The binder covers a mixed surface on a bifunctional nuclease family protein from Halobacteriales: a patch of hydrophobic side chains from strands, helices and loops, bordered by acidic and polar residues. Every structure and outcome here comes from computer prediction, and none from an experiment.

Target sequence: MDVTIDAVRVAVTDEGPQPIVVLAPDDDEDVLPIFIRLEEGVSIARGMEAEDIGRPLTHDLLLDVMEELGGRVERVVVSELSNHTYIAELHVQTPRGETVIDARPSDSLALAARTGANVEVAEEVFEDGRQSRAQFDDLQDIRDVAEIGP

Starting minibinder, 73 residues: SIDRETRAEYQDQISFLERFREHLRKKLAAARAARSPKAASLQRQLDATERALVRLRQRFREFEAEVRRRRGQ

Folding the sequences together gives this model.
Amino acid sequence: MDVTIDAVRVAVTDEGPQPIVVLAPDDDEDVLPIFIRLEEGVSIARGMEAEDIGRPLTHDLLLDVMEELGGRVERVVVSELSNHTYIAELHVQTPRGETVIDARPSDSLALAARTGANVEVAEEVFEDGRQSRAQFDDLQDIRDVAEIGP
Amino acid sequence: SIDRETRAEYQDQISFLERFREHLRKKLAAARAARSPKAASLQRQLDATERALVRLRQRFREFEAEVRRRRGQ
């Protein structure tokens, strides 16, 4: 099912601020929240803002290398929940054809945010992980706090 | 280089935690002025954020020391 990166929210736990990327289908009261590391949340938020900060982050470098080799991100699919860990598939068009790479959702979503590639969630994964959007509405949006760009 | 990218990632995270700490301080001050029941929760969040910042700065110092060891050969 198609989704968008609705927001990166920040929940504060005993371990400190922890980002949650919120994947939202159209016209649904429920979302798929994925807990990620701070650096990953900042990277996704920067990709959503299309900011050029003058120094490439790791995900910017990854895309530069991919593109120099003739590759392009086609889409990202959050395809599995295994052992309490979400797995994504990064679908890449290459000169030799399409390839699928298993990746963390955070890395795949950071690339999707930068490229505008479609984001999908397997229906079984969404059904297993869906939560009410209202649980996240009071949480801070990382973009309101993070320095995005210079 | 990977070291420059890793340094930038540490600096971004530290900067984020510093701004988030200031954001929480403002919210806490407003909650206290309003006698809001949320003040206790905001204080706990501020304390956790400060602990995370201490830990992250420690990891950054360790990273910088490791880089110097590699370059000091």

The binder's first helix lays Phe16, Leu17 and Phe20 across the patch, which includes target Val10, Val12, Pro17, Leu38, Ile142 and Val145. Its second helix reaches the target loop around Glu15. Each variant carries edits to the binder and is compared with the template, the best design so far.

Is the Glu9Asn and Gln13Glu variant predicted to bind better than the template, worse, or the same?

Result: About the same. Position 9 only grazes the target before and after. Position 13 keeps its packing on target Leu38 but now puts a negative charge near target Glu39, an unfavorable pairing that brings no evident net cost.

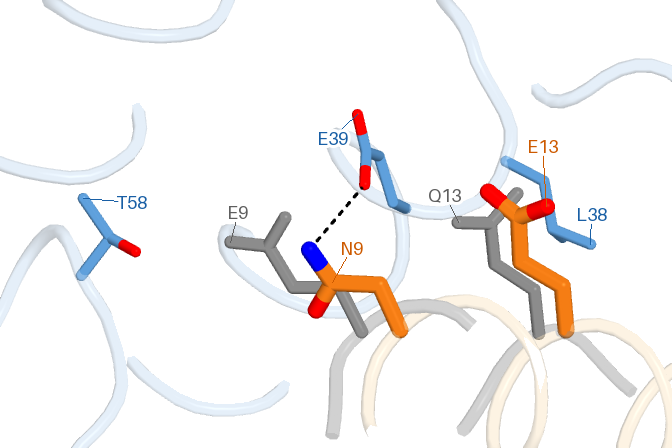
Gln13Glu and Glu9Asn near target Leu38, Glu39 and Thr58, with old side chains gray, new ones orange and target residues blue. In every panel, a dashed line is a polar contact in that particular model; only those that persist from model to model count as bonds in the text.

Do Glu5Val and Phe16His make the modelled binder stickier?

Result: No, far less sticky. Glu5 hardly meets the target, whereas Phe16 packs against target Leu38, Ile142, Val145 and Ala146. The variant cannot be placed reliably, and putting polar histidine among those hydrophobic residues is the likelier cause.

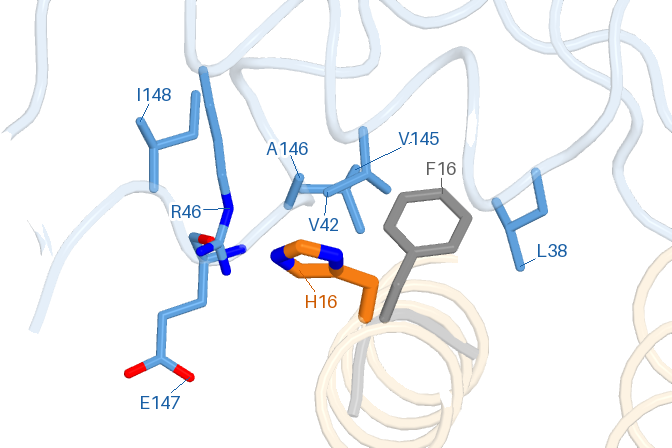
Phe16His, overlaid on the template's pose, near target Leu38, Val145 and Ala146.

Are Phe16Ile and Ala52Ser likely to tighten the predicted binding?

Result: No, it is likely much weaker, and the binder's placement is uncertain. Ala52, on the second helix, only skims target Glu15 to Pro17. Isoleucine keeps position 16 hydrophobic but is shorter and branched, so shape may matter too.

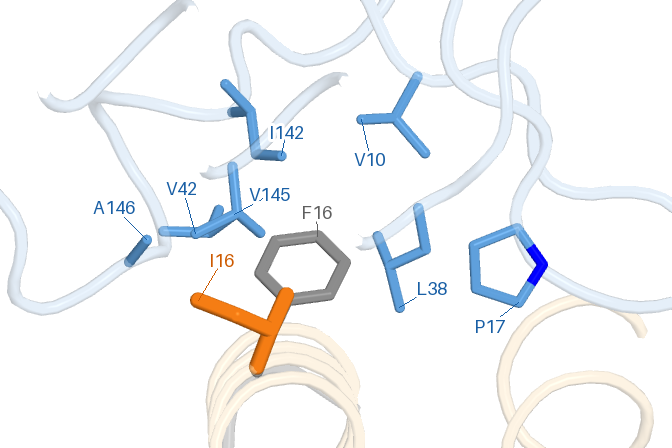
Phe16Ile among target Pro17, Leu38, Ile142 and Val145.

Up, down or flat: predicted binding after Arg4Pro and Phe16His?

Result: Far down, with no dependable pose. Arg4 has no lasting target contact, although proline could disturb the start of its helix. Histidine at 16 has now fared badly with different partners, which points toward the loss of phenylalanine.

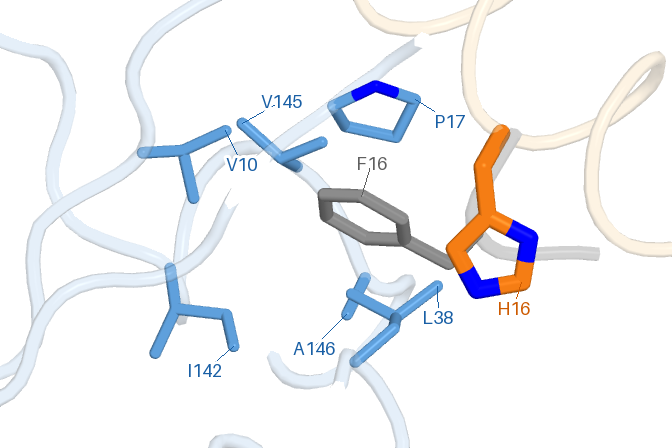
Phe16His beside target Val10, Pro17, Leu38 and Ile142.

In what direction, if any, would Phe16Trp and Gln45Trp move computed binding?

Result: Steeply downward, and the model settles on no clear arrangement. Tryptophan may be too bulky for the space Phe16 fills, or for the second-helix site where Gln45 rests on target Val12.

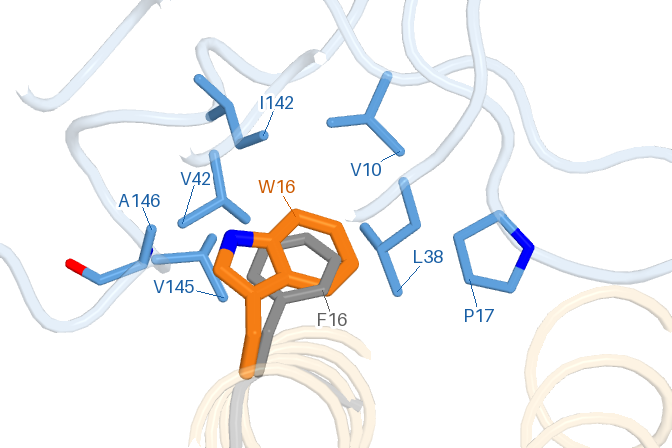
Phe16Trp, overlaid on the template's pose, among target Leu38, Ile142 and Val145.

Do Arg4Tyr and Phe16Ala improve predicted binding?

Result: No, they make it far worse, leaving the pose unresolved. Position 4 starts outside the interface, while alanine at 16 removes the whole ring and presumably leaves the hydrophobic patch poorly covered.

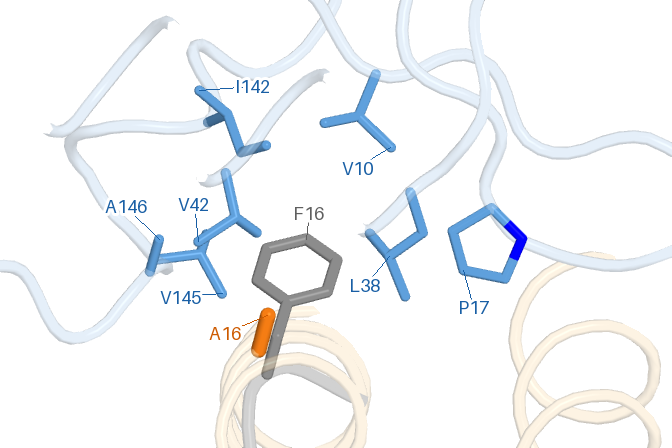
Phe16Ala, overlaid on the template's pose, facing target Leu38, Ile142 and Val145.

Is the Glu5Ala and Asp12Arg variant expected to bind better, worse, or the same?

Result: Far better, and it becomes the template. Ala5 makes no steady contact, and position 12 goes from brushing target Arg46 and Leu57 to brushing Leu38. Binder Phe16 trades target Ile142 and Ala146 for Val10 and Pro17, and binder Arg19 gains target Val145. The edited residues' faint contacts do not explain so large a gain.

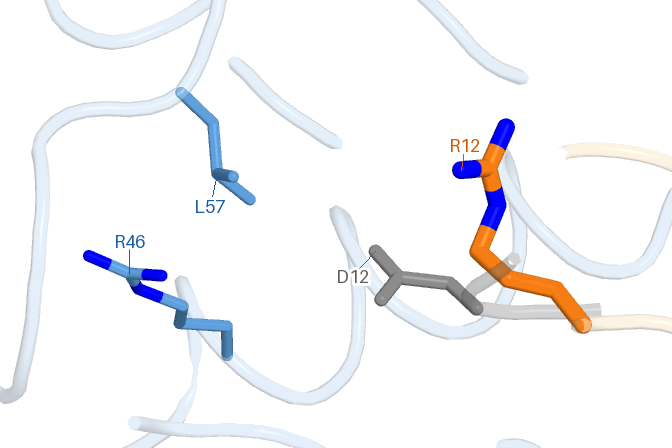
Asp12Arg near target Arg46 and Leu57.

Do Ala5Glu and Arg55Lys make the binder stickier in the model?

Result: No, about equally sticky. Arg55, on the second helix, forms a salt bridge and a backbone hydrogen bond with target Glu15, while lysine scarcely reaches it. Those bonds appear dispensable. Restoring Glu5 without an evident penalty also hints that Asp12Arg drove the earlier gain.

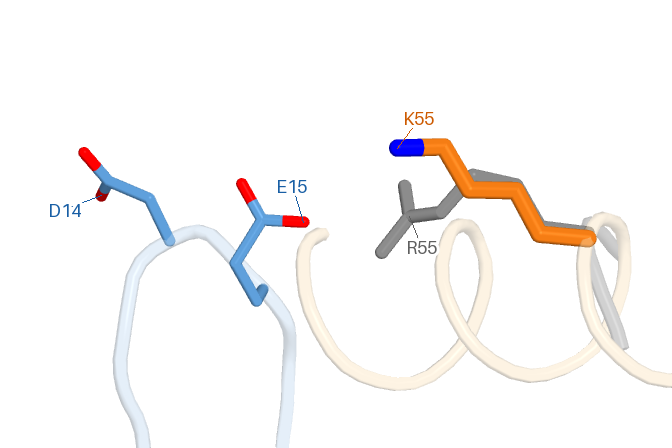
Arg55Lys beside target Asp14 and Glu15.

Are His23Ala and Arg55His likely to strengthen modelled binding?

Result: Yes, it is likely stronger, and this variant becomes the template. Ala23, on the first helix, gives up histidine's hydrogen bond and packing with target Gln140 but still touches Val145. His55 leaves target Glu15 and packs on Asp14. The binder shifts, bringing its Gln13, Phe16 and Leu17 onto target Pro17, Ile142 and Val12, respectively. The smaller side chains may permit a better seating, but neither edit can be credited alone.

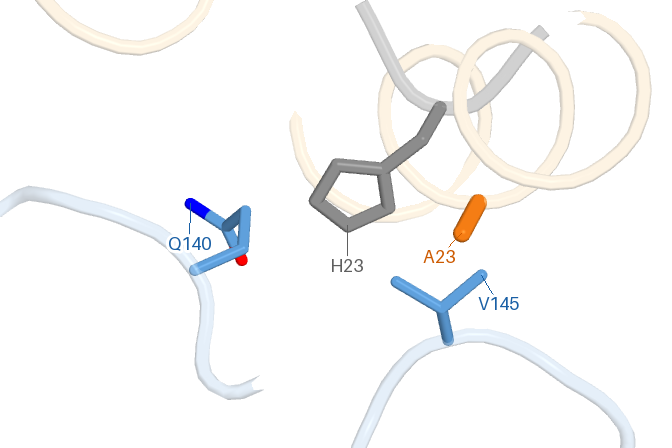
His23Ala next to target Gln140 and Val145.

Up, down or flat: computed binding after Gln13Asn and Glu22Ala?

Result: Down. Position 22 stays clear of the target. The shorter Asn13 leaves target Pro17 and hydrogen-bonds to Glu39. As the pose shifts, binder Leu17 loses target Val12, and binder Leu24 and Lys27 lose target Gln140. The new bond seems not to repay that packing.

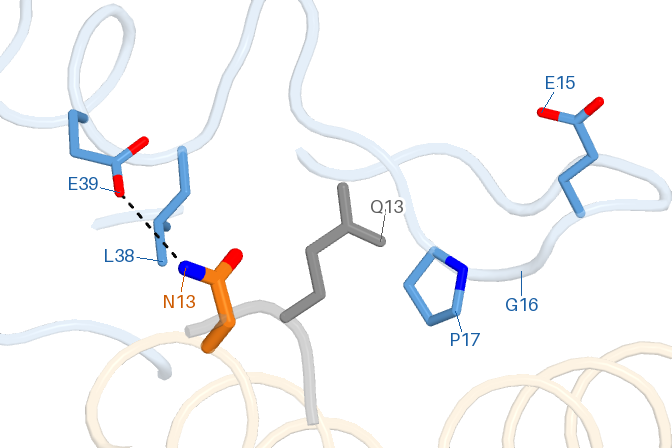
Gln13Asn near target Pro17, Leu38 and Glu39.

Which way, if at all, would Gln13Asn and Ala23His move predicted binding?

Result: Downward. Asn13 now packs on target Leu38 instead of Pro17, and His23 recovers its hydrogen bond to target Gln140. The binder shifts again, its Phe16 losing target Ile142, its Leu17 losing Val12 and its Leu24 losing Gln140. Here too, an added hydrogen bond accompanies an apparently poorer seating.

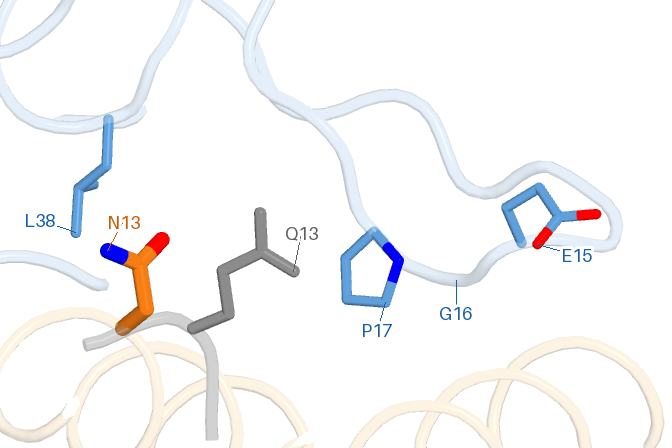
Gln13Asn near target Glu15, Pro17 and Leu38.

Do Gln13Asn and Phe20Leu improve modelled binding?

Result: No, they are roughly neutral. This time Asn13 stays on target Pro17, so asparagine may be acceptable when the pose holds. Leu20 keeps target Gln140 and Val145 but misses Val10 and Val12. In this pairing, a smaller hydrophobic residue seems enough at 20.

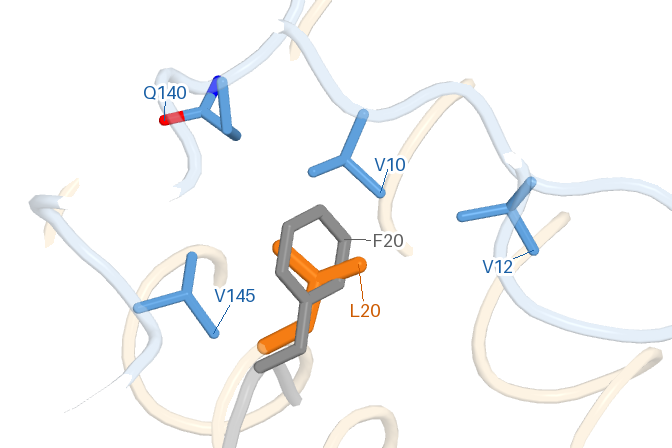
Phe20Leu among target Val10, Val12, Gln140 and Val145.

Is the Phe16Ile and Arg19Glu variant predicted to bind better, worse, or the same?

Result: Far worse. Ile16 keeps target Pro17 and Leu38 but fails to reach Val10 and Ile142, suggesting it cannot span the patch. Glu19 packs on target Val145, yet its negative charge may be unwelcome where arginine lay near target Glu147.

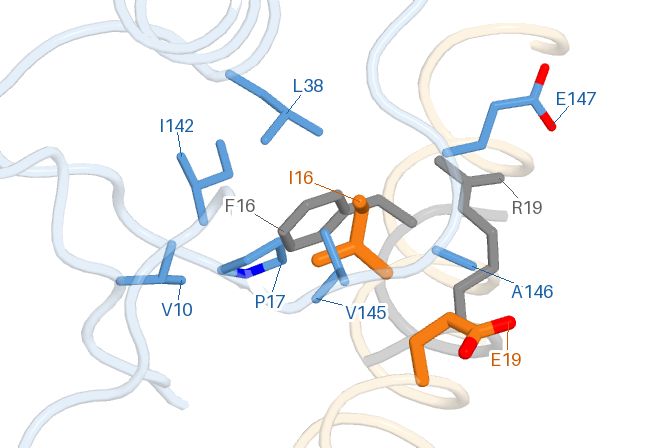
Phe16Ile and Arg19Glu near target Val10, Leu38, Ile142, Val145 and Glu147.

Should Phe16Asp and Arg19Tyr make the predicted complex stickier?

Result: No, far less sticky, with no trustworthy pose. Arg19 has only glancing contacts to lose. Aspartate at 16 offers a short, charged side chain to a hydrophobic site, probably the larger problem.

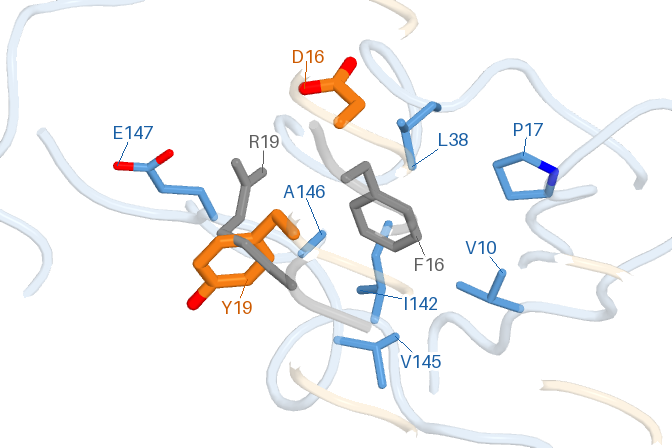
Phe16Asp and Arg19Tyr near target Pro17, Leu38, Ile142 and Glu147.

Are Phe16Tyr and Arg59Glu likely to give a tighter grip in the model?

Result: No, likely a much looser one. Tyr16 holds target Pro17 and Leu38 but loses Val10 and Ile142, perhaps because its hydroxyl fits poorly. On the second helix, Glu59 loses arginine's hydrogen bond to the backbone of target Asp14, and binder His55 lets go of that residue too. Either edit could be responsible.

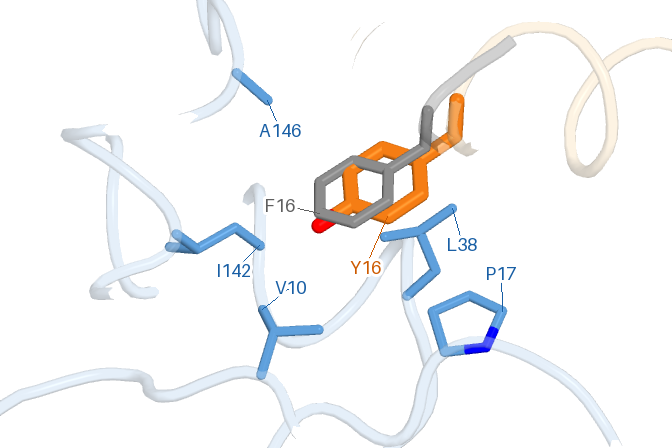
Phe16Tyr among target Val10, Pro17, Leu38 and Ile142.

Up, down or flat: expected binding after Arg12Glu and Gln45Glu?

Result: Flat. In this template, Arg12 forms a salt bridge with target Glu39. Glu12 instead packs on target Leu38, with its like charge near Glu39. Glu45 loses a hydrogen bond to the backbone of target Asp138 but keeps one to Gln140. Unless the edits offset each other, positive charge at 12 is not essential.

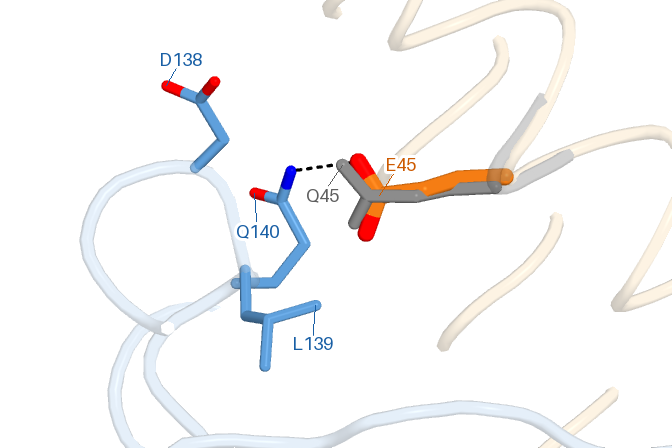
Gln45Glu beside target Asp138, Leu139 and Gln140.

In what direction, if any, would Ala48Ile and Leu56Glu move modelled binding?

Result: It stays about where it is. Both lie on the second helix. Ile48 packs on target Val12 as alanine does, and Glu56 drops a faint contact with target Glu15 to Pro17. The pose shifts, exchanging some hydrophobic contacts for others, so the added bulk brings no evident benefit.

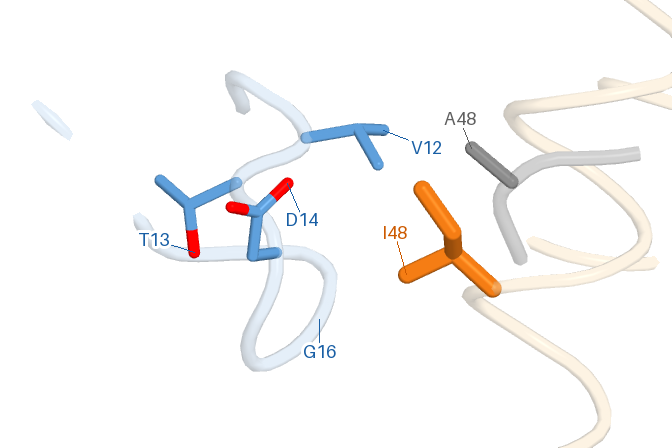
Ala48Ile near target Val12, Thr13 and Asp14.

Do Arg12Met and Leu42Ala improve computed binding?

Result: No, they make it far worse. Met12 packs on target Leu38 and Glu39 without the salt bridge, but the Glu12 variant also lacked that bridge and held level. Ala42 loses leucine's light touch on target Gln140, and binder Leu24, Lys27 and Gln45 all lose Gln140 as well. Leu42 may support this end of the binder, though it is not tested alone.

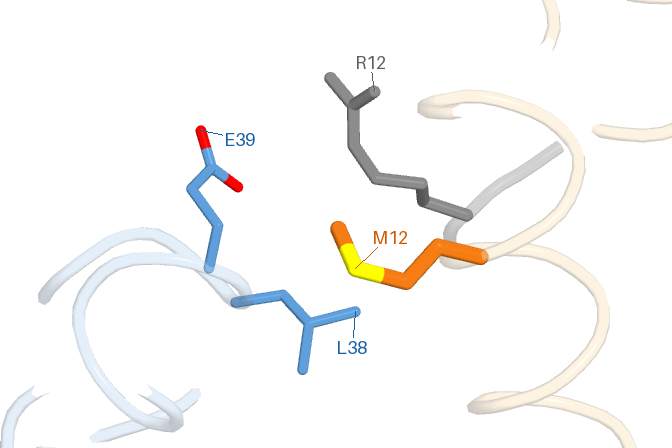
Arg12Met beside target Leu38 and Glu39.

The best design overall carries Glu5Ala, Asp12Arg, His23Ala and Arg55His. It is predicted to bind far better than the start, and its modelled interface is confident.

Final sequence: SIDRATRAEYQRQISFLERFREALRKKLAAARAARSPKAASLQRQLDATERALVHLRQRFREFEAEVRRRRGQ

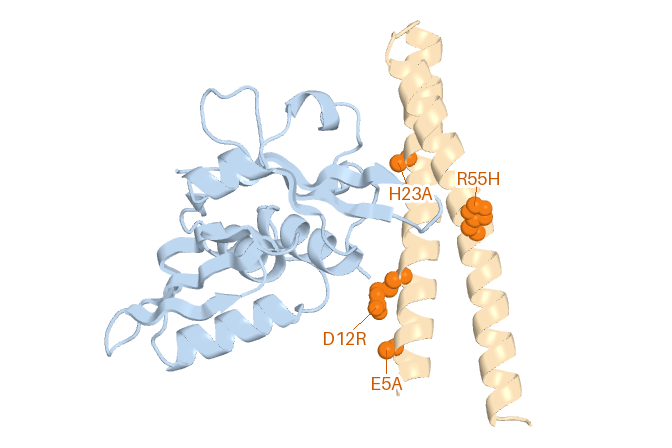
The whole final complex, with the target pale blue, the binder pale orange and side chains that differ from the start as orange spheres.

Above all, the predictions favor phenylalanine at binder position 16, spanning target Val10, Pro17, Leu38 and Ile142. Every variant replacing it fares far worse, though each also carries another edit. Hydrophobic side chains at binder 17 and 20 extend the cover to target Val12 and Val145, with leucine apparently tolerated at 20. Glutamine at 13 rests on target Pro17, and a small residue at 23 is favored in combination with histidine at 55.

At the edges, the favored design holds target Gln140 with Leu24, Lys27 and Gln45, and target Asp14 with Arg51, His55 and Arg59. Its Glu9 and Arg12 pair with target Arg37 and Glu39, although individual salt bridges often seem expendable. The predictions argue against smaller, larger or more polar residues at 16, against disturbing the cluster around target Gln140, and against gaining a hydrogen bond at the expense of the binder's fit on the hydrophobic patch.